The target is a sigma-70 family RNA polymerase sigma factor from an unclassified Nocardioides.

Target sequence: MVSEVDDWLVSIAPTLLAYFVRRVVSAEDAADLLGETLLQLWRRADALLDDPHDARMYAFGVARNVLRGHRRTNQRRSALAGRLRSELSSVDEVAHPADERVMDLRAALDRLKPIDQEILRLVHWDGLSLVETATVIGMREATVRSRYHRVRARLRQQLE

Starting minibinder sequence: MSFLFILNKVARFVPKIFKGDSEEDEFLYALLMVLEGDDPEGEEEIIERNKKRNEEFEEEIKKEFKAALKEA

Co-folded model of the target and the binder:
């Protein structure tokens, strides 16, 4: 009974940790967000264990909501940290061809609407399909697919 | 294993995994490769490659997490 829920939480924790470490600047924030996410999942575990794939996507949705709440509460701090990291990367990078194109891509990504940035990160960083991304974000699959293709085309054009 | 035990291990475990921003560079390189090789039929292959890369990262985290759980 309890061990099945505990086993599932242990199994999903690495996935959720990967999600958070990619999106926050400190280990303390990642640990806090993971803990809150695991707590919310623990409260609903019985309903979640009926369908493991749906449980995984639900877990991403909870993690996303926890992160968005965190960012809203700590908006000033997160913006400053991101700005400093971006500026340091620009200054300290020793140029070779791949690094220059990567820096251009990062700048282009930063100019996209937040939702488009999120779609690209969920797909290319977290490894979600477009259908799964749509579920996590709460958008229609057709809308996510259309935005994904448009944004890829736009980025490709900007980097030429 | 109780939920409180899991939470306690999370607090001690996360700093060991959280090493910096180098994974973001890997993400950006992977995305750059996709943008340079755009092929409509390759979308499923791109998604599968991203999934496998993420699974490798998650497996590394899983191994460290299991070690932390046994550290009691």

All structures and outcomes described here are computed predictions, and none has been tested experimentally.

The first round changes binder Lys51, which only grazes target Gly127 from helix 3, to Arg. The substitution is predicted to be beneficial, and the variant becomes the template, the best design so far on which further changes are made. Arg51 forms a salt bridge with target Glu132, probably helped by its longer reach.

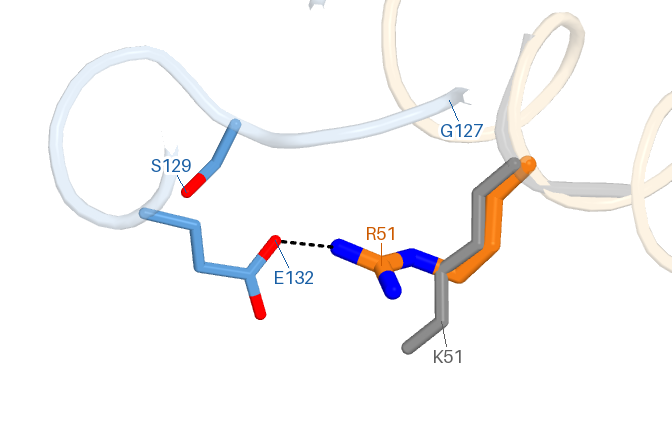
Lys51 to Arg, with the old side chain in gray, the new one in orange and target Gly127, Ser129 and Glu132 in blue. Only one of the repeated predictions is pictured each time, with dashes for its possible hydrogen bonds; the text goes by what most predictions agree on, which may be fewer bonds.

Round 2 combines Asp25 to Asn in helix 2 with Glu43 to Asn in helix 3, replacing acids that pair with target Arg106 and Arg145, respectively. The combination is predicted to be deleterious and is dropped. Neither neutral amide keeps its salt bridge, so lost charge pairing is a likely cost, although the two sites cannot be weighed separately.

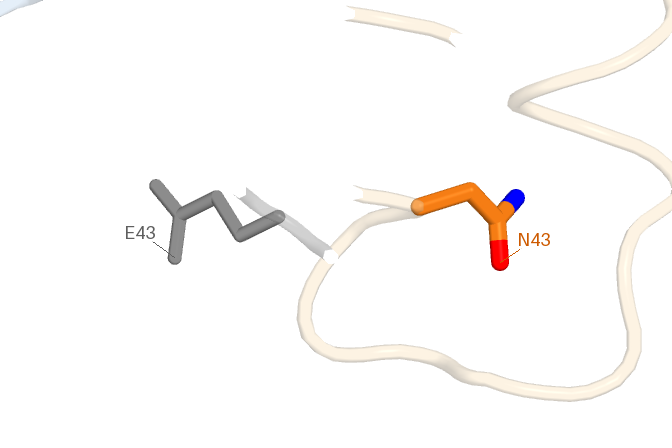
Glu43 to Asn, with the old binder overlaid on the new pose and no target residue near enough to draw.

Round 3 changes Leu31 to Phe, Phe65 to Leu and Leu69 to Met. Leu31 in helix 2 touches target Leu105, Leu109 and His124; in helix 3, Phe65 covers target Val10, Ala13 and Pro14, and Leu69 also meets Val10. The set is predicted to be deleterious. Phe31 trades target Leu109 for Leu120 and Leu155, Leu65 keeps only Pro14, and Met69 hardly reaches Val10. Thinner packing along helix 3 may contribute.

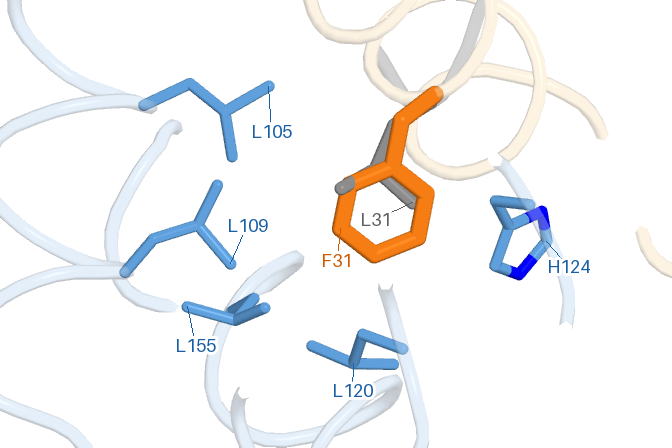
Leu31 to Phe among target Leu105, Leu109, Leu120, His124 and Leu155.

In round 4, Phe57 to Trp accompanies Glu58 to Ser in helix 3. Phe57 lies against target Ala18, Val21 and Arg22, while Glu58 hydrogen-bonds to target Thr15 and pairs with Arg56. The predicted effect is strongly deleterious. Trp57 retains only Ala18, and Ser58 keeps the hydrogen bond without the salt bridge. Either a poorly fitting ring or the missing charge could be responsible.

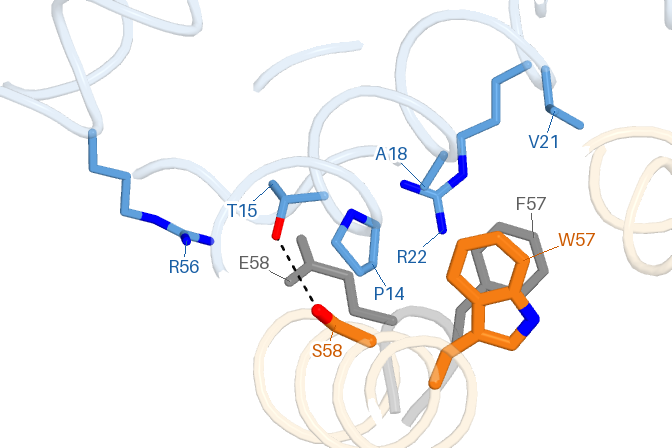
Phe57 to Trp and Glu58 to Ser near target Thr15, Ala18, Val21, Arg22 and Arg56.

Round 5 tests Glu43 to Leu, again removing the partner of target Arg145. This is predicted to be deleterious. Leu43 settles against target Leu130 and Tyr148, but nonpolar contact apparently does not make up for an acid beside this basic part of the target.

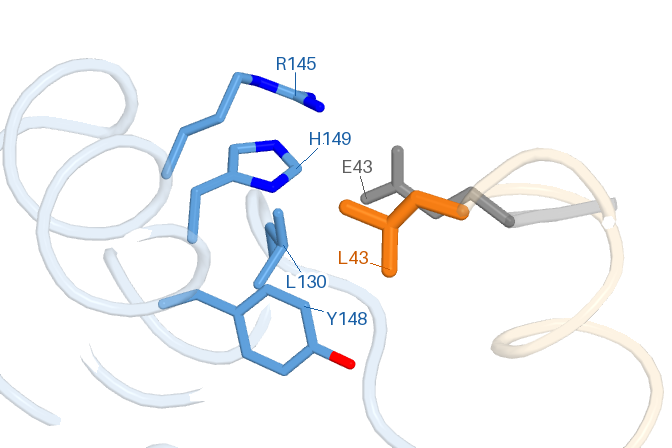
Glu43 to Leu beside target Leu130, Arg145, Tyr148 and His149.

Round 6 changes Glu58 to Asp, shortening the side chain that engages target Thr15 and Arg56. The substitution is predicted to be strongly deleterious. Asp58 pairs with target Arg22 instead, and binder Phe57 loses target Val21. Because the charge is conserved, reach appears to matter here.

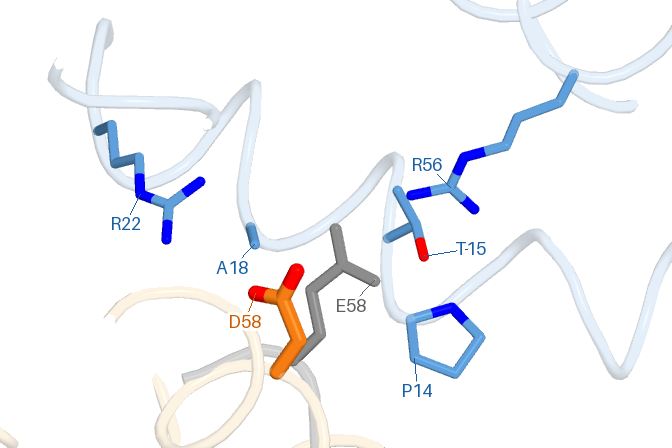
Glu58 to Asp with target Thr15, Arg22 and Arg56.

Round 7 pairs Phe18 to Arg in helix 1 with Glu23 to Met in helix 2. Phe18 covers target Val21, Val24 through Ala27, and Ala30; Glu23 forms a salt bridge with target Arg22 and a hydrogen bond with Trp125. Together they are predicted to be deleterious. Arg18 finds no stable contact, plausibly because the patch is largely nonpolar, and Met23 touches target Val21 and Arg22 without the former polar bonds.

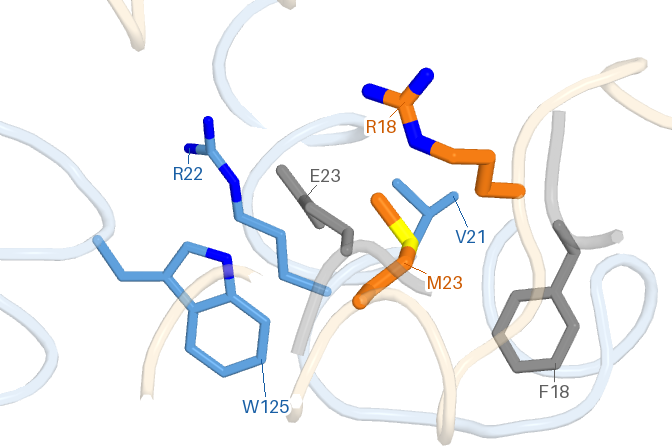
Phe18 to Arg and Glu23 to Met near target Val21, Arg22 and Trp125, with the old binder overlaid on the new pose.

Round 8 introduces Glu36 to Asp, Asn54 to Arg and Leu69 to Phe. Glu36 in helix 2 pairs with target Arg101, Asn54 in helix 3 hydrogen-bonds to target Arg22 and the Asp126 backbone, and Leu69 touches target Val10. The trio is predicted to be strongly deleterious. Asp36 and Phe69 keep these partners, whereas Arg54 loses the Arg22 bond and approaches target Arg56. Charge repulsion is a plausible cause, though it is not tested alone.

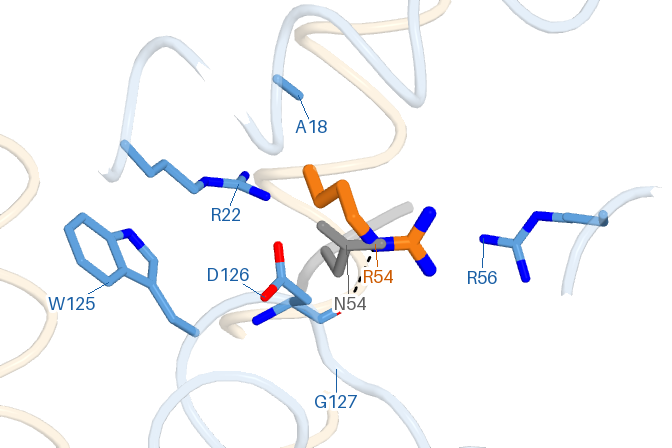
Asn54 to Arg near target Arg22, Arg56 and Asp126.

Round 9 changes Phe18 to Met, at the patch around target Val25, and Leu28 to Phe, where helix 2 meets target Val102, Leu105 and Arg106. The pair is predicted to be beneficial, and both join Arg51 in the template. Met18 retains target Val21 and Val25 through Ala27, while Phe28 has the same neighbors as the leucine. The ring may fill that space better, but the contacts do not reveal which substitution helps.

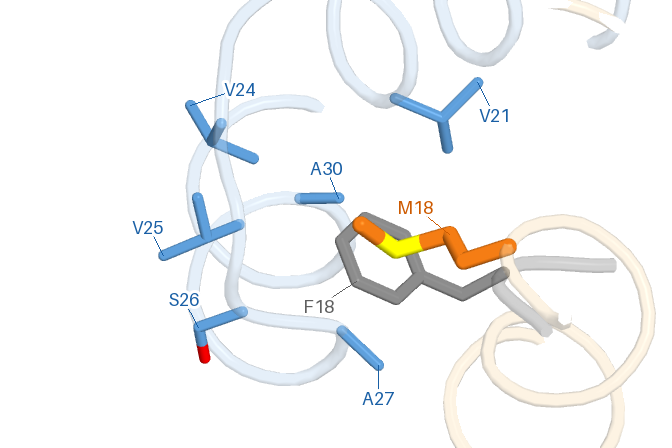
Phe18 to Met against target Val21, Val24, Val25, Ser26, Ala27 and Ala30.

Round 10 makes Met1 to Pro, Glu24 to Asp and Lys62 to Arg. The terminal Met1 brushes target Asp6, Glu24 in helix 2 pairs with target Arg106 and rests on Trp125, and Lys62 in helix 3 touches target Pro14. The result is predicted to be strongly deleterious. Pro1 and Arg62 preserve the earlier contacts, while Asp24 keeps the salt bridge but leaves Trp125, a possible source of the penalty.

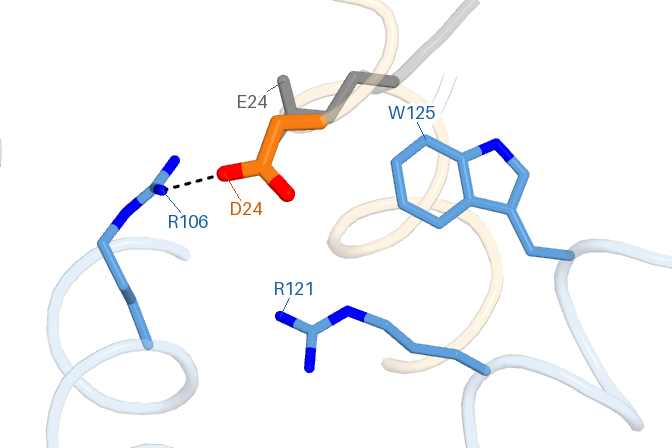
Glu24 to Asp near target Arg106, Arg121 and Trp125.

Round 11 replaces three aromatics: Phe3 to Leu, Phe27 to Lys and Phe28 to Ile. Phe3 in helix 1 contacts target Leu9, Leu39 and Trp42; in helix 2, Phe27 contacts target Leu109, His124 and Trp125, and Phe28 the patch around Leu105. This is predicted to be strongly deleterious. The binder repositions, with Leu3 on target Leu38, Leu39 and Leu80, Ile28 on His124 and Trp125, and Lys27 lacking a steady partner. The rings may collectively anchor the original arrangement.

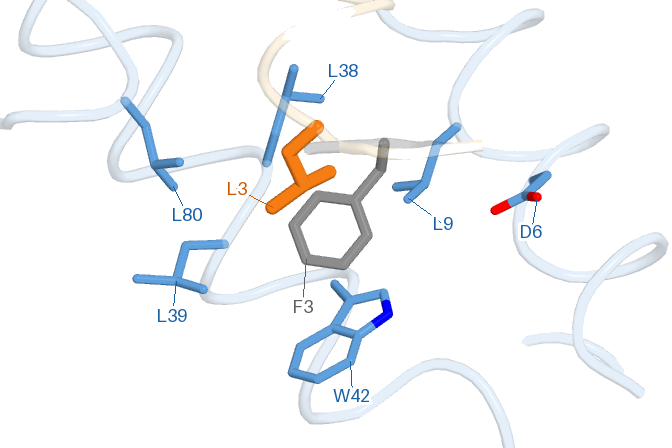
Phe3 to Leu among target Leu9, Leu38, Leu39, Trp42 and Leu80.

In round 12, Met1 to Pro, near target Asp6, comes with Glu36 to Leu, which replaces the partner of target Arg101. The predicted effect is strongly deleterious. Pro1 remains peripheral, and Leu36 touches Arg101 without balancing its charge. The missing salt bridge is the likelier explanation, though neither change is isolated.

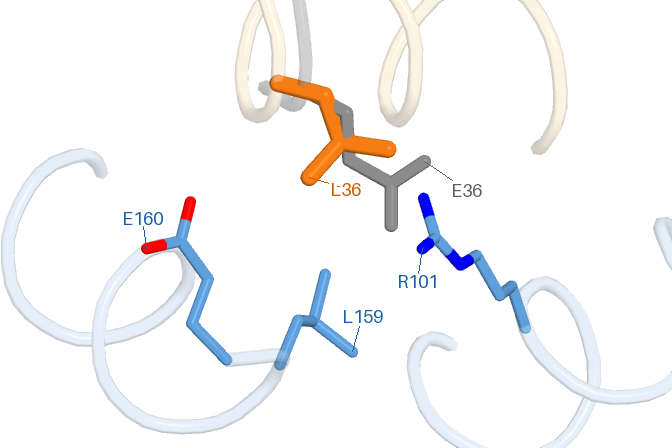
Glu36 to Leu beside target Arg101, Leu159 and Glu160.

Round 13 tests Glu24 to Asp alone, at the contact with target Arg106 and Trp125. It is predicted to be strongly deleterious, which could suffice to explain round 10. The salt bridge survives, but target Trp125 loses both its packing with this side chain and its hydrogen bond to binder Glu23. Glutamate's extra methylene seems to support the fit around the tryptophan.

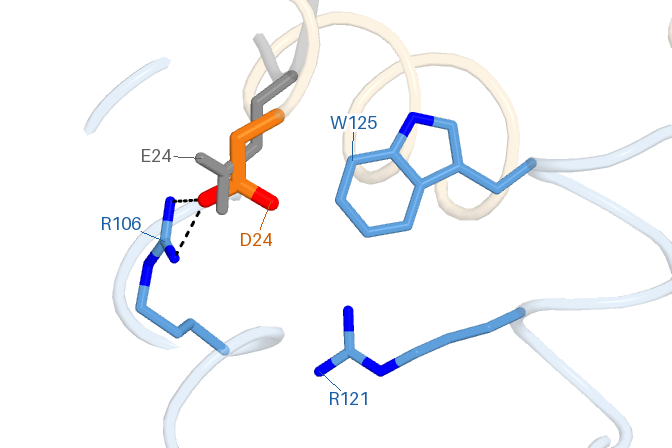
Glu24 to Asp with target Arg106, Arg121 and Trp125.

Round 14 combines Val14 to Trp with Leu35 to Gln. Val14 in helix 1 touches target Leu17 and Ala27; Leu35 in helix 2 sits among target Leu105, Arg152, Leu155 and Leu159 and bonds through its backbone to Arg156. The pair is predicted to be strongly deleterious. The binder shifts, placing Trp14 on target Val21 and Val24 through Ala27 and leaving Gln35 almost out of contact. Added bulk, polarity in a hydrophobic site, or both may be at fault.

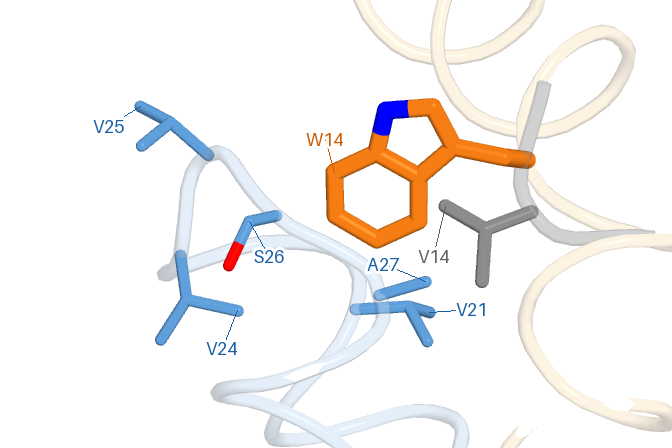
Val14 to Trp near target Val21 and Val24 through Ala27, with the old binder overlaid on the new pose.

Round 15 introduces Leu32 to Tyr and Ile46 to Tyr. Leu32 in helix 2 rests on target Arg101 and Leu105, whereas Ile46 in helix 3 only skims target His124 and Arg152. These substitutions are predicted to be strongly deleterious. The binder can no longer be placed reliably, so crowding by the larger rings remains a conjecture.

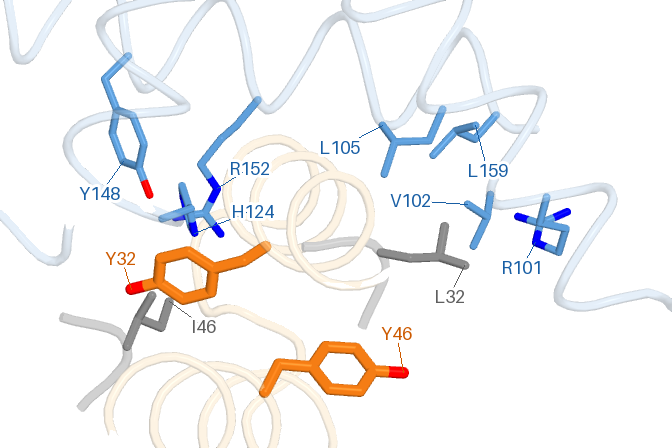
Leu32 to Tyr and Ile46 to Tyr, overlaid on the template's pose, near target Arg101, Leu105, His124 and Arg152.

Round 16 changes Ile61 to Leu, where helix 3 meets target Pro14, Leu17 and Ala18. The substitution is predicted to be strongly deleterious. Leu61 keeps only Ala18, and binder Phe57 loses target Val21. With size unchanged, the branching of isoleucine probably determines the fit.

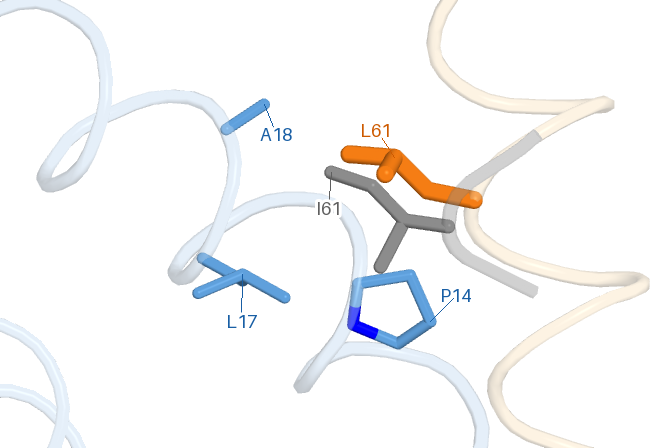
Ile61 to Leu against target Pro14, Leu17 and Ala18.

Round 17 pairs Phe27 to Arg with Arg51 to Glu. Phe27 lies on target Leu109, His124 and Trp125, and in this template Arg51 merely grazes target Gly127. The combination is predicted to be strongly deleterious, and the modelled placement is too uncertain to assign contacts. A charge in the aromatic site or an acid near target Glu132 could each be unfavorable.

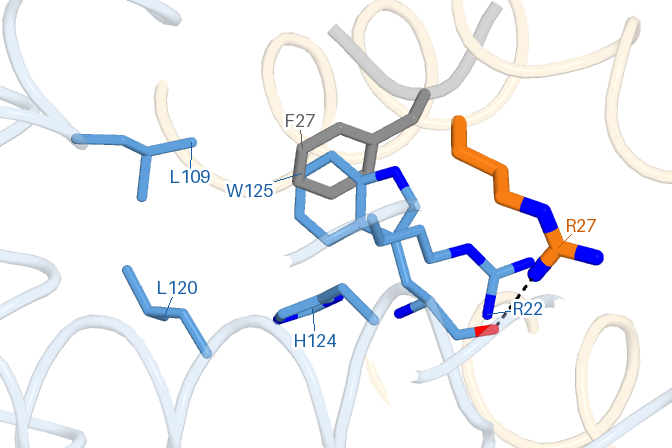
Phe27 to Arg with target Arg22, Leu109, Leu120, His124 and Trp125.

Round 18 makes Met1 to Pro, Ser2 to Thr and Gly37 to Met. Met1 brushes target Asp6, Ser2 in helix 1 hydrogen-bonds to it, and Gly37, in the loop after helix 2, has no stable partner. The set is predicted to be beneficial and enters the template. Pro1 stays peripheral, Thr2 keeps the Asp6 bonds and adds target Val10, and Met37 makes backbone hydrogen bonds with target Arg152 and Arg156. The added methyl group or a better-placed loop may explain the gain.

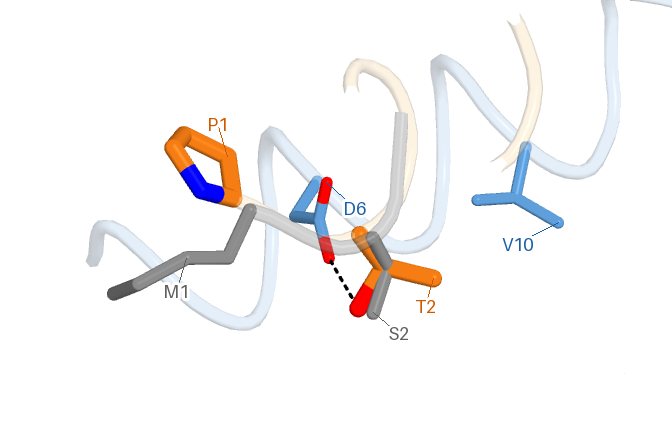
Met1 to Pro and Ser2 to Thr near target Asp6 and Val10.

Round 19 changes Met33 to Tyr at a helix 2 position with no lasting target contact. It is predicted to be deleterious. Tyr33 also finds no partner; elsewhere, binder Thr2 loses target Val10 and binder Glu43 switches from target Arg152 to Arg145. These indirect changes offer no clear explanation.

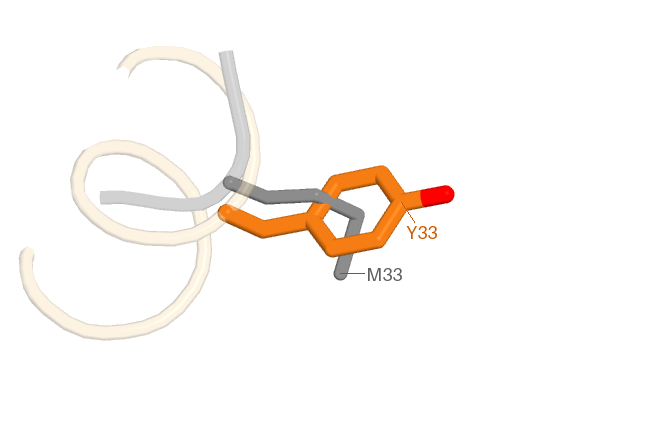
Met33 to Tyr, with no target residue near enough to draw.

The best design is therefore the template from round 18, which is predicted to be far better than the starting binder. It carries Met1 to Pro, Ser2 to Thr, Phe18 to Met, Leu28 to Phe, Gly37 to Met and Lys51 to Arg.

Final sequence: PTFLFILNKVARFVPKIMKGDSEEDEFFYALLMVLEMDDPEGEEEIIERNRKRNEEFEEEIKKEFKAALKEA

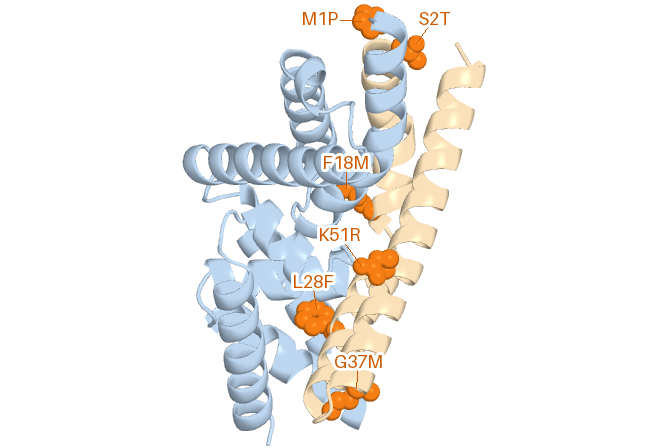
The final complex, with the target in pale blue, the binder in pale orange and side chains that differ from the start as orange spheres.

The predictions favor a binder with closely fitted nonpolar side chains on all three helices. Helix 1 places Phe3 by target Leu9 and Trp42, a compact Val14 by Leu17 and Ala27, and Met18 by Val21 and Val25. Helix 2 sets the aromatic Phe27 and Phe28, with Leu31, Leu32 and Leu35, across target Leu105, Leu109, His124, Trp125 and Leu155. Helix 3 lays Phe57, the beta-branched Ile61 and Phe65 along the target helix from Ala13 to Arg22.

Around this packing, the predictions favor glutamates at binder positions 23, 24, 36, 43 and 58 facing target arginines, a neutral Asn54 by target Arg22, and Arg51 near target Glu132. Thr2 and Met37 add contacts at the edges. Evidence is clearest for binder positions 24, 43, 51, 58 and 61, each changed alone; the other interface preferences rest on combined substitutions. The changes to avoid are shortening Glu24 or Glu58, neutralizing the paired acids, altering the branching at Ile61, and putting charge, polarity or excess bulk into the nonpolar sites.